Design review of a minibinder against a bacterial Smr domain-containing protein

This site on a bacterial Smr domain-containing protein asks a binder to cover nonpolar side chains scattered among many acidic ones, on a surface that is part helix and part proline-rich loop. Shielding the nonpolar patches from water is favorable, but any charge or backbone group buried along with them needs a new partner.

The target sequence is: MALIRATMDEPDYDAPIELPIDGVLDLHTFAPRDVKELLPVYFEECLERGITQVRVIHGKGTGALRELVHAQLRKIPQVTHYQLAGESGGGWGATIVELAPR

The starting design, a helical minibinder of 64 residues, is: SKERKRILEEMKEEYKQQRRYVKRIIKRIAKGSKVALQLLIQGLPELSPSLRKEAIEELKRRLQ

All structures and binding changes described here are computed predictions, not experimental observations. Each mutant is made from and compared with the current lead, the best design up to that point, beginning with the starting design.

Replacing binder Tyr21 with Trp, in the first helix, sharply decreases predicted affinity. The tyrosine lies against target Pro20, Ile21 and Glu45, where loop meets helix, whereas the mutant cannot be placed reliably on the target. The larger indole may not fit this junction, and Tyr21 stays.

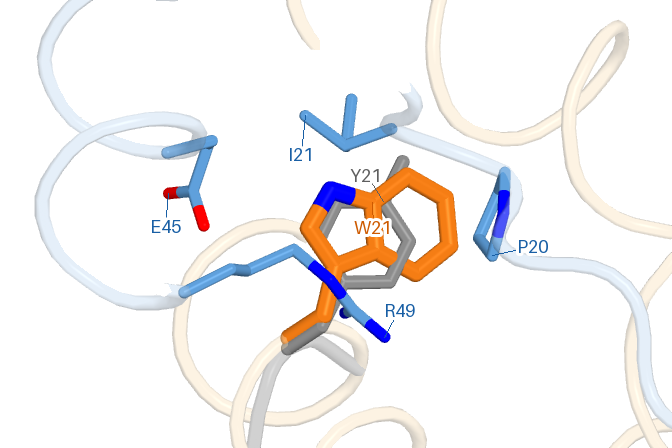
Binder Tyr21 to Trp, with the old side chain gray, the new one orange, and target Pro20, Ile21, Glu45 and Arg49 blue. Dashes in these pictures mark polar contacts in a single prediction; a bond that most other predictions lack is treated as absent in the text.

With Arg28 to Ser, further along the same binder helix, computed binding goes down. Arginine rests on target Val41 and forms salt bridges with Glu44 and Glu45. The mutant's position is uncertain, but a short, neutral serine presumably supplies neither the reach nor the charge for this acidic patch. Arg28 is kept.

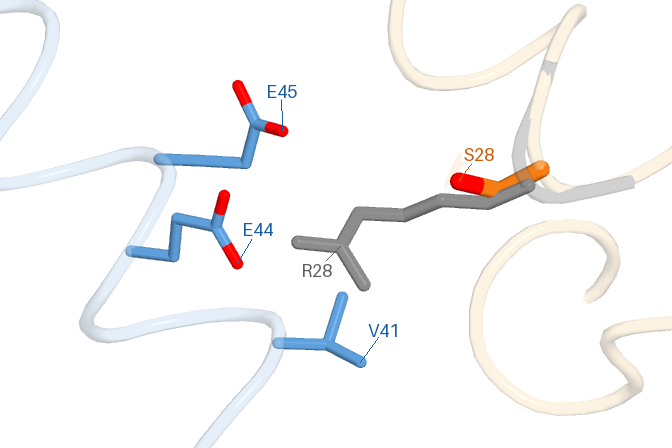
Binder Arg28 to Ser, with target Val41, Glu44 and Glu45.

Leu8 to Arg, early in the binder's first helix, is predicted to strengthen binding greatly. Leucine has no consistent partner on the target, while arginine makes a salt bridge with target Glu10. The binder also shifts, and its Lys12 loses contact with target Tyr13, so the gain may reflect both the charge pair and the new seating. This mutant becomes the current lead.

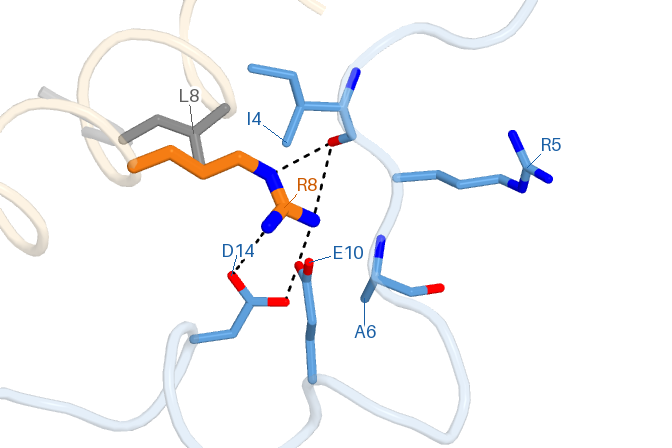
Binder Leu8 to Arg, with target Ile4, Arg5, Ala6, Glu10 and Asp14.

Lys34 to Ile, in the binder's second helix, lowers predicted affinity by a wide margin. Although the lysine sits near the like charge of target Arg33, it pairs with target Asp34. The mutant has no dependable binding geometry, suggesting that this attraction is worth more than relief from the repulsion. Lys34 remains.

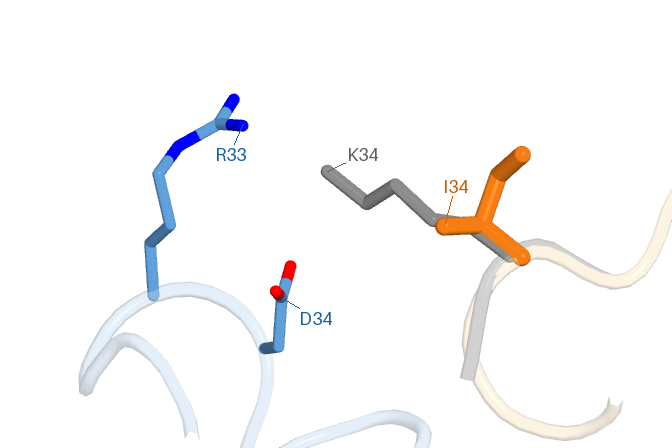
Binder Lys34 to Ile, beside target Arg33 and Asp34.

Gln17 to Trp, in the binder's first helix, leaves computed binding about level. Glutamine only grazes target Arg49 in the current lead, while tryptophan lies against Pro20, Ile21 and Arg49. The contacts do not explain why the extra coverage brings no benefit, and the replacement is not carried forward.

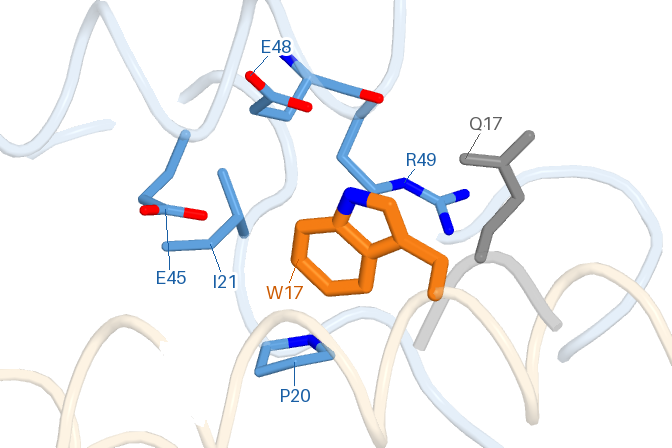
Binder Gln17 to Trp, with target Pro20, Ile21, Glu45, Glu48 and Arg49.

For Gln38 to His, in the binder's second helix, predicted affinity decreases steeply. Glutamine hydrogen-bonds to the backbone of target Thr29 and leans on Phe30. Histidine touches both residues but lacks the hydrogen bond, probably because its ring cannot put a polar atom where the flexible amide does. Gln38 is retained.

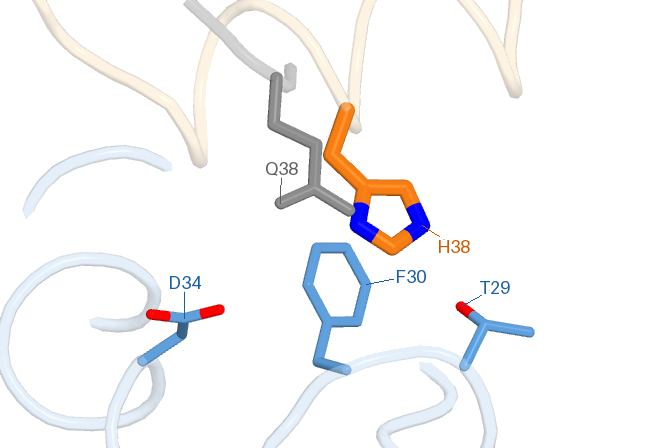
Binder Gln38 to His, with target Thr29, Phe30 and Asp34.

Gln18 to Ala, in the binder's first helix, is predicted to weaken binding severely. The glutamine forms a hydrogen bond with the backbone of target Glu18, which a methyl group cannot do. No clear arrangement emerges for the mutant complex, consistent with the loss of an anchor on the target loop. Gln18 stays.

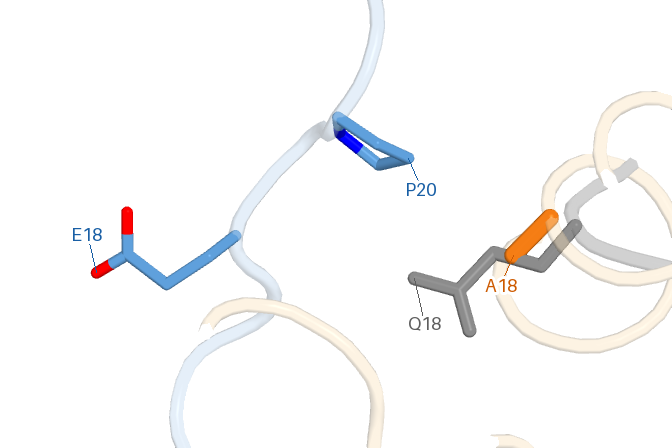
Binder Gln18 to Ala, near target Glu18 and Pro20.

Gln42 to Lys, in the binder's second helix, brings computed binding down. Lysine preserves glutamine's hydrogen bond to target Thr29 and its contact with Phe30, and adds a bond to the Thr29 backbone. Binder Gln38, however, loses its own bond to that backbone and turns to target Asp34. The neighbors appear to compete, and the current lead keeps Gln42.

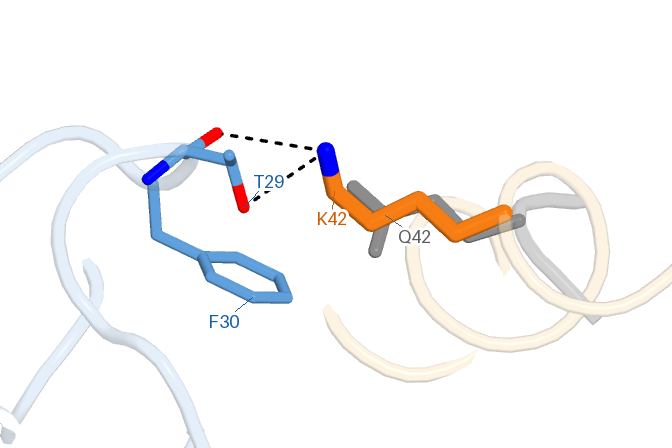
Binder Gln42 to Lys, beside target Thr29 and Phe30.

After Glu46 to Asn, at the end of the binder's second helix, predicted affinity is essentially unchanged. Glutamate lies along target Glu18, Leu19 and Pro20, close to the negative charge of Glu18. Asparagine keeps that packing, removes the like charge and hydrogen-bonds to the Leu19 backbone, while binder Gln18 gains contact with target Pro20. These apparent advantages do not account for the flat result, and Glu46 stays in the current lead.

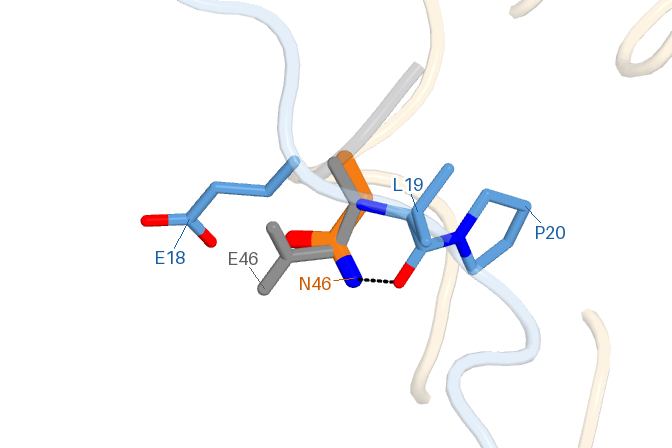
Binder Glu46 to Asn, with target Glu18, Leu19 and Pro20.

Val35 to Ser, in the binder's second helix, causes a large decrease in predicted affinity. Valine nestles against Asp34, Glu37, Leu38 and Val41 on the target helix. The mutant finds no well-defined seat, plausibly because a small hydroxyl-bearing side chain covers the leucine and valine there poorly. Val35 is kept.

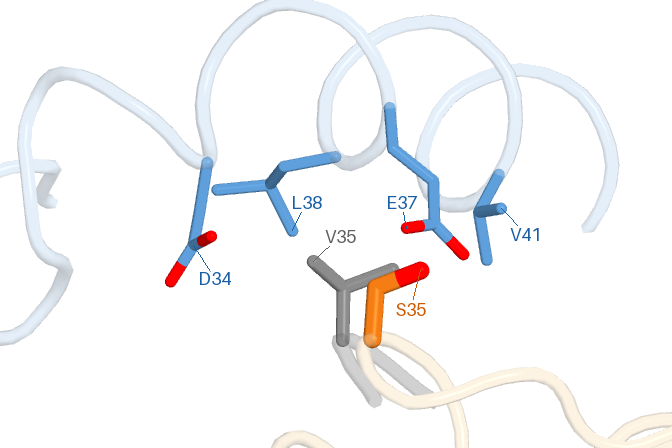
Binder Val35 to Ser, with target Asp34, Glu37, Leu38 and Val41.

With Ser33 to Glu, in the loop joining the binder's first two helices, computed binding goes far down. Serine hydrogen-bonds to target Glu37. The mutant's placement is unresolved, but the replacement would likely set one carboxylate against another where a hydrogen-bond donor had been. Ser33 remains.

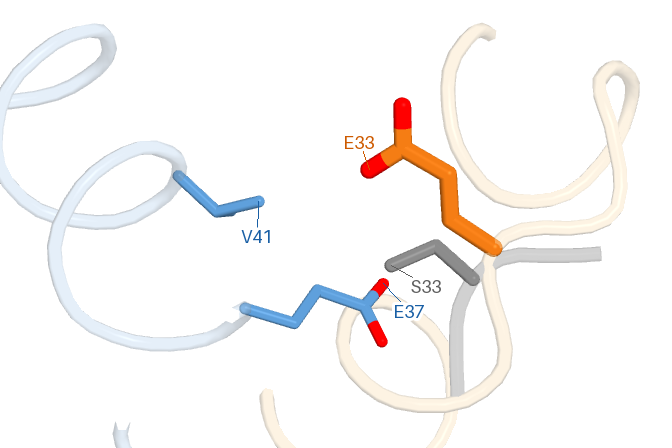
Binder Ser33 to Glu, near target Glu37 and Val41.

Pro49 to Ala, at the start of the binder's third helix, makes little difference to predicted affinity. Proline has no persistent target contact in the current lead. Alanine, which unlike proline has a backbone NH, forms a main-chain hydrogen bond with target Asp14, and the binder shifts. The movement may offset the new bond, and the replacement is not adopted.

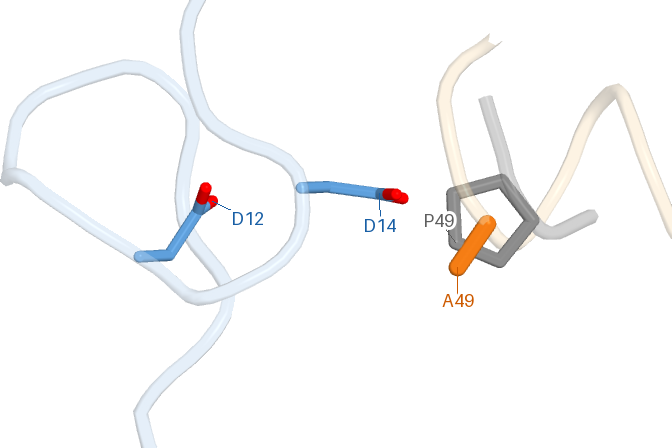
Binder Pro49 to Ala, with target Asp12 and Asp14.

Tyr15 to Met, in the binder's first helix, is predicted to weaken binding greatly. The tyrosine touches target Pro11 in the starting design but has no stable partner in the current lead, and the mutant cannot be positioned with confidence. The contacts leave this loss unexplained. Tyr15 stays.

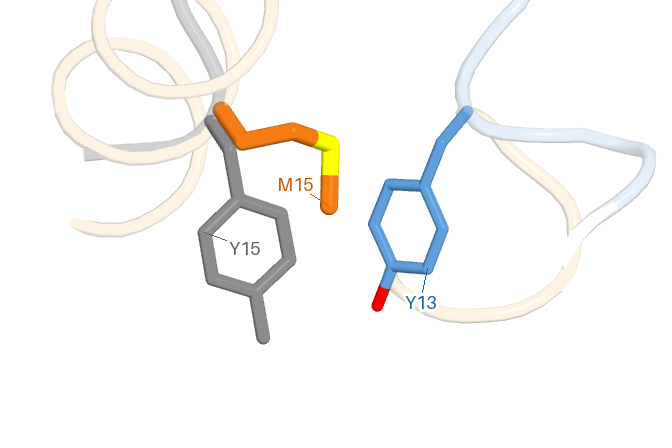
Binder Tyr15 to Met, with target Tyr13.

Gln42 to Ser, in the binder's second helix, sends computed binding sharply down. Glutamine reaches target Thr29 and Phe30, whereas the mutant gives no trustworthy complex. Serine is probably too short to span the gap. Together with the lysine result, this suggests that both length and the kind of polar group matter, and Gln42 is retained.

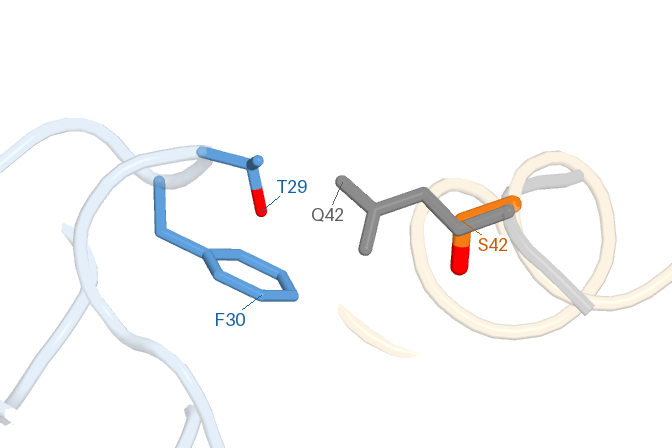
Binder Gln42 to Ser, beside target Thr29 and Phe30.

For Glu14 to Val, in the binder's first helix, the decrease in predicted affinity is large. Glutamate lies against target Ile17 and Leu19 while its carboxylate pairs with Arg49. The mutant's orientation is uncertain, but valine cannot form that salt bridge, and its branching also suits a helix less well. Either could contribute, and Glu14 is kept.

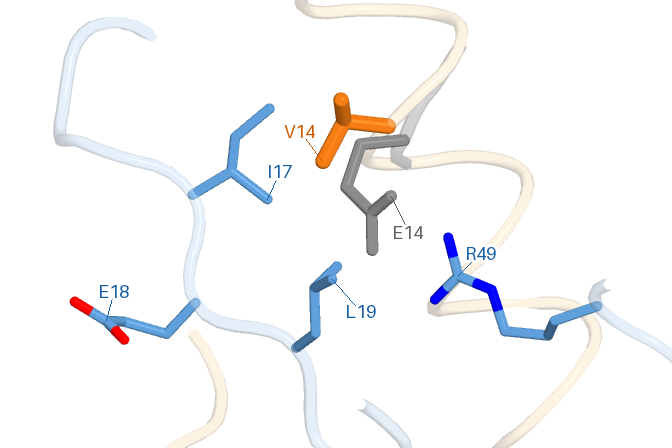
Binder Glu14 to Val, with target Ile17, Glu18, Leu19 and Arg49.

Ser33 to Arg, in the binder's connecting loop, gives much weaker computed binding. Arginine might seem a natural partner for target Glu37, to which serine hydrogen-bonds, yet the mutant settles into no reliable position. Since long side chains of either charge fare badly, small size or loop geometry probably governs this spot. Ser33 stays.

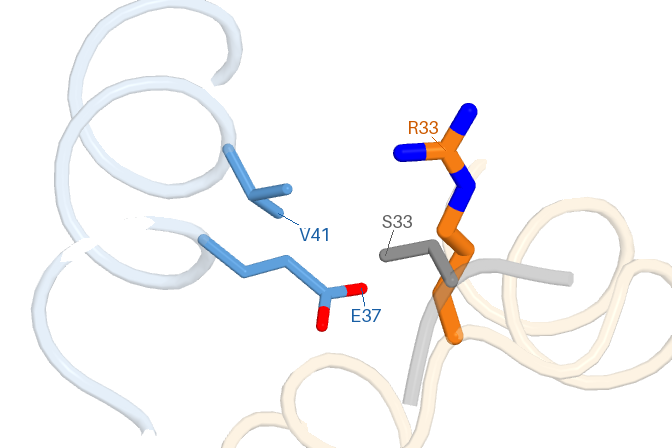
Binder Ser33 to Arg, near target Glu37 and Val41.

Gln38 to Arg, in the binder's second helix, strongly decreases predicted affinity. Glutamine holds the backbone of target Thr29 and touches Phe30, while the mutant is too poorly defined to assign contacts. As with histidine, the likely difficulty is reproducing the amide's precise fit. The current lead is unchanged.

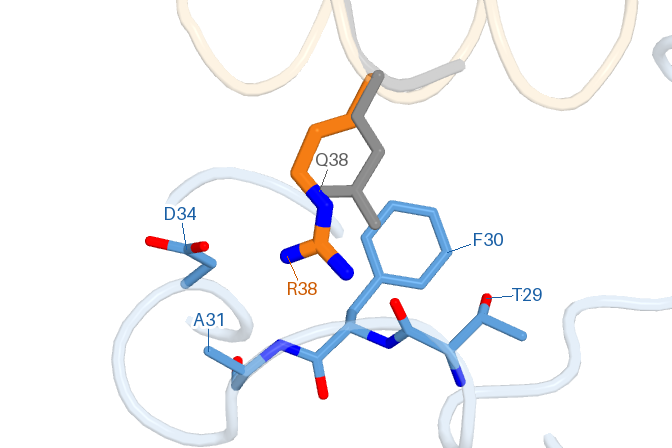
Binder Gln38 to Arg, with target Thr29, Phe30, Ala31 and Asp34.

With Ile25 to Met, in the binder's first helix, computed binding goes up. Isoleucine only brushes target Glu45, whereas methionine rests against it. Binder Arg28 also gains packing against Glu45, and binder Gln18 against target Pro20. The longer, unbranched side chain seems to let this face of the helix fit more closely. The mutant becomes the current lead, carrying Arg8 and Met25.

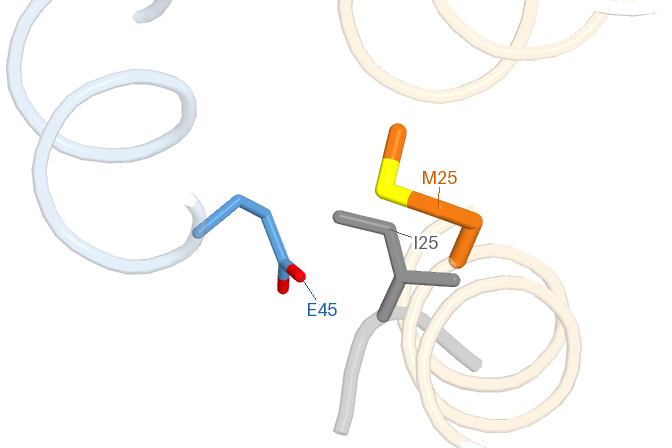
Binder Ile25 to Met, beside target Glu45.

Glu46 to Ser, at the end of the binder's second helix, increases predicted affinity. Glutamate contacts target Glu18, Leu19 and Pro20. Serine stays against Glu18 and Pro20, and its backbone now hydrogen-bonds to the backbones of target Ile17 and Glu18. Asparagine also removes the charge but brings no gain, albeit in an earlier lead, so serine's small size may be what lets the main chains pair. This replacement is carried forward.

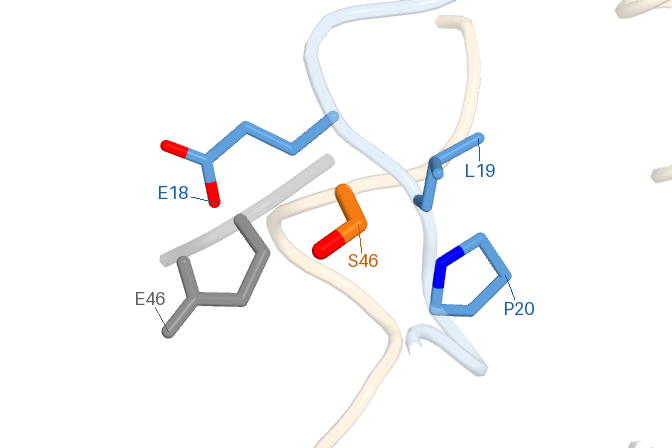
Binder Glu46 to Ser, with target Glu18, Leu19 and Pro20.

The best design overall combines Leu8 to Arg, Ile25 to Met and Glu46 to Ser. Its predicted binding is far stronger than that of the starting design, and its interface is modelled with confidence.

Its sequence is: SKERKRIREEMKEEYKQQRRYVKRMIKRIAKGSKVALQLLIQGLPSLSPSLRKEAIEELKRRLQ

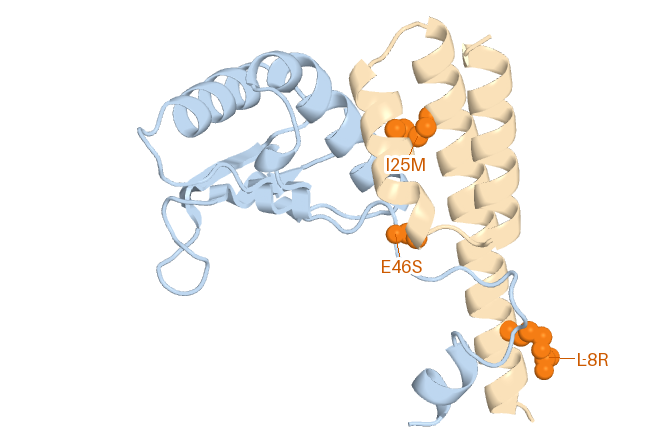
The whole final complex, with the target pale blue, the binder pale orange, and binder Arg8, Met25 and Ser46 as orange spheres.

The predictions favor a first helix that matches the target's charges locally. Binder Arg24 and Arg28 face target Glu44, Glu45 and Glu48, while binder Glu14 and Gln17 engage target Arg49. On the same face, the binder does best with tyrosine at 21 against target Pro20 and Ile21, glutamine at 18 bonded to the target's loop backbone, and methionine at 25 reaching target Glu45. Binder Arg8 and Lys34 are also favored, although their earlier salt bridges are not among the final design's contacts. So is binder Tyr15, which ends up against target Pro16.

Along the binder's connecting loop and second helix, the preference is for a small hydrogen-bond donor at 33 facing target Glu37, and a compact nonpolar side chain at 35, which joins binder Leu39 over target Leu38. Glutamines at 38 and 42 suit target Thr29 and Phe30, and serine at 46 goes with backbone pairing to target Ile17 and Glu18.

The predictions argue against enlarging binder residues 21 or 33, making 35 polar, removing the charges at 14, 28 or 34, or exchanging the amides at 18, 38 and 42. Although the target is acidic, added positive charge helps computed binding only at position 8 among those tried, and harms it at 33, 38 and 42. Extra contacts alone, as with tryptophan at 17 or asparagine at 46, are not enough to raise predicted affinity.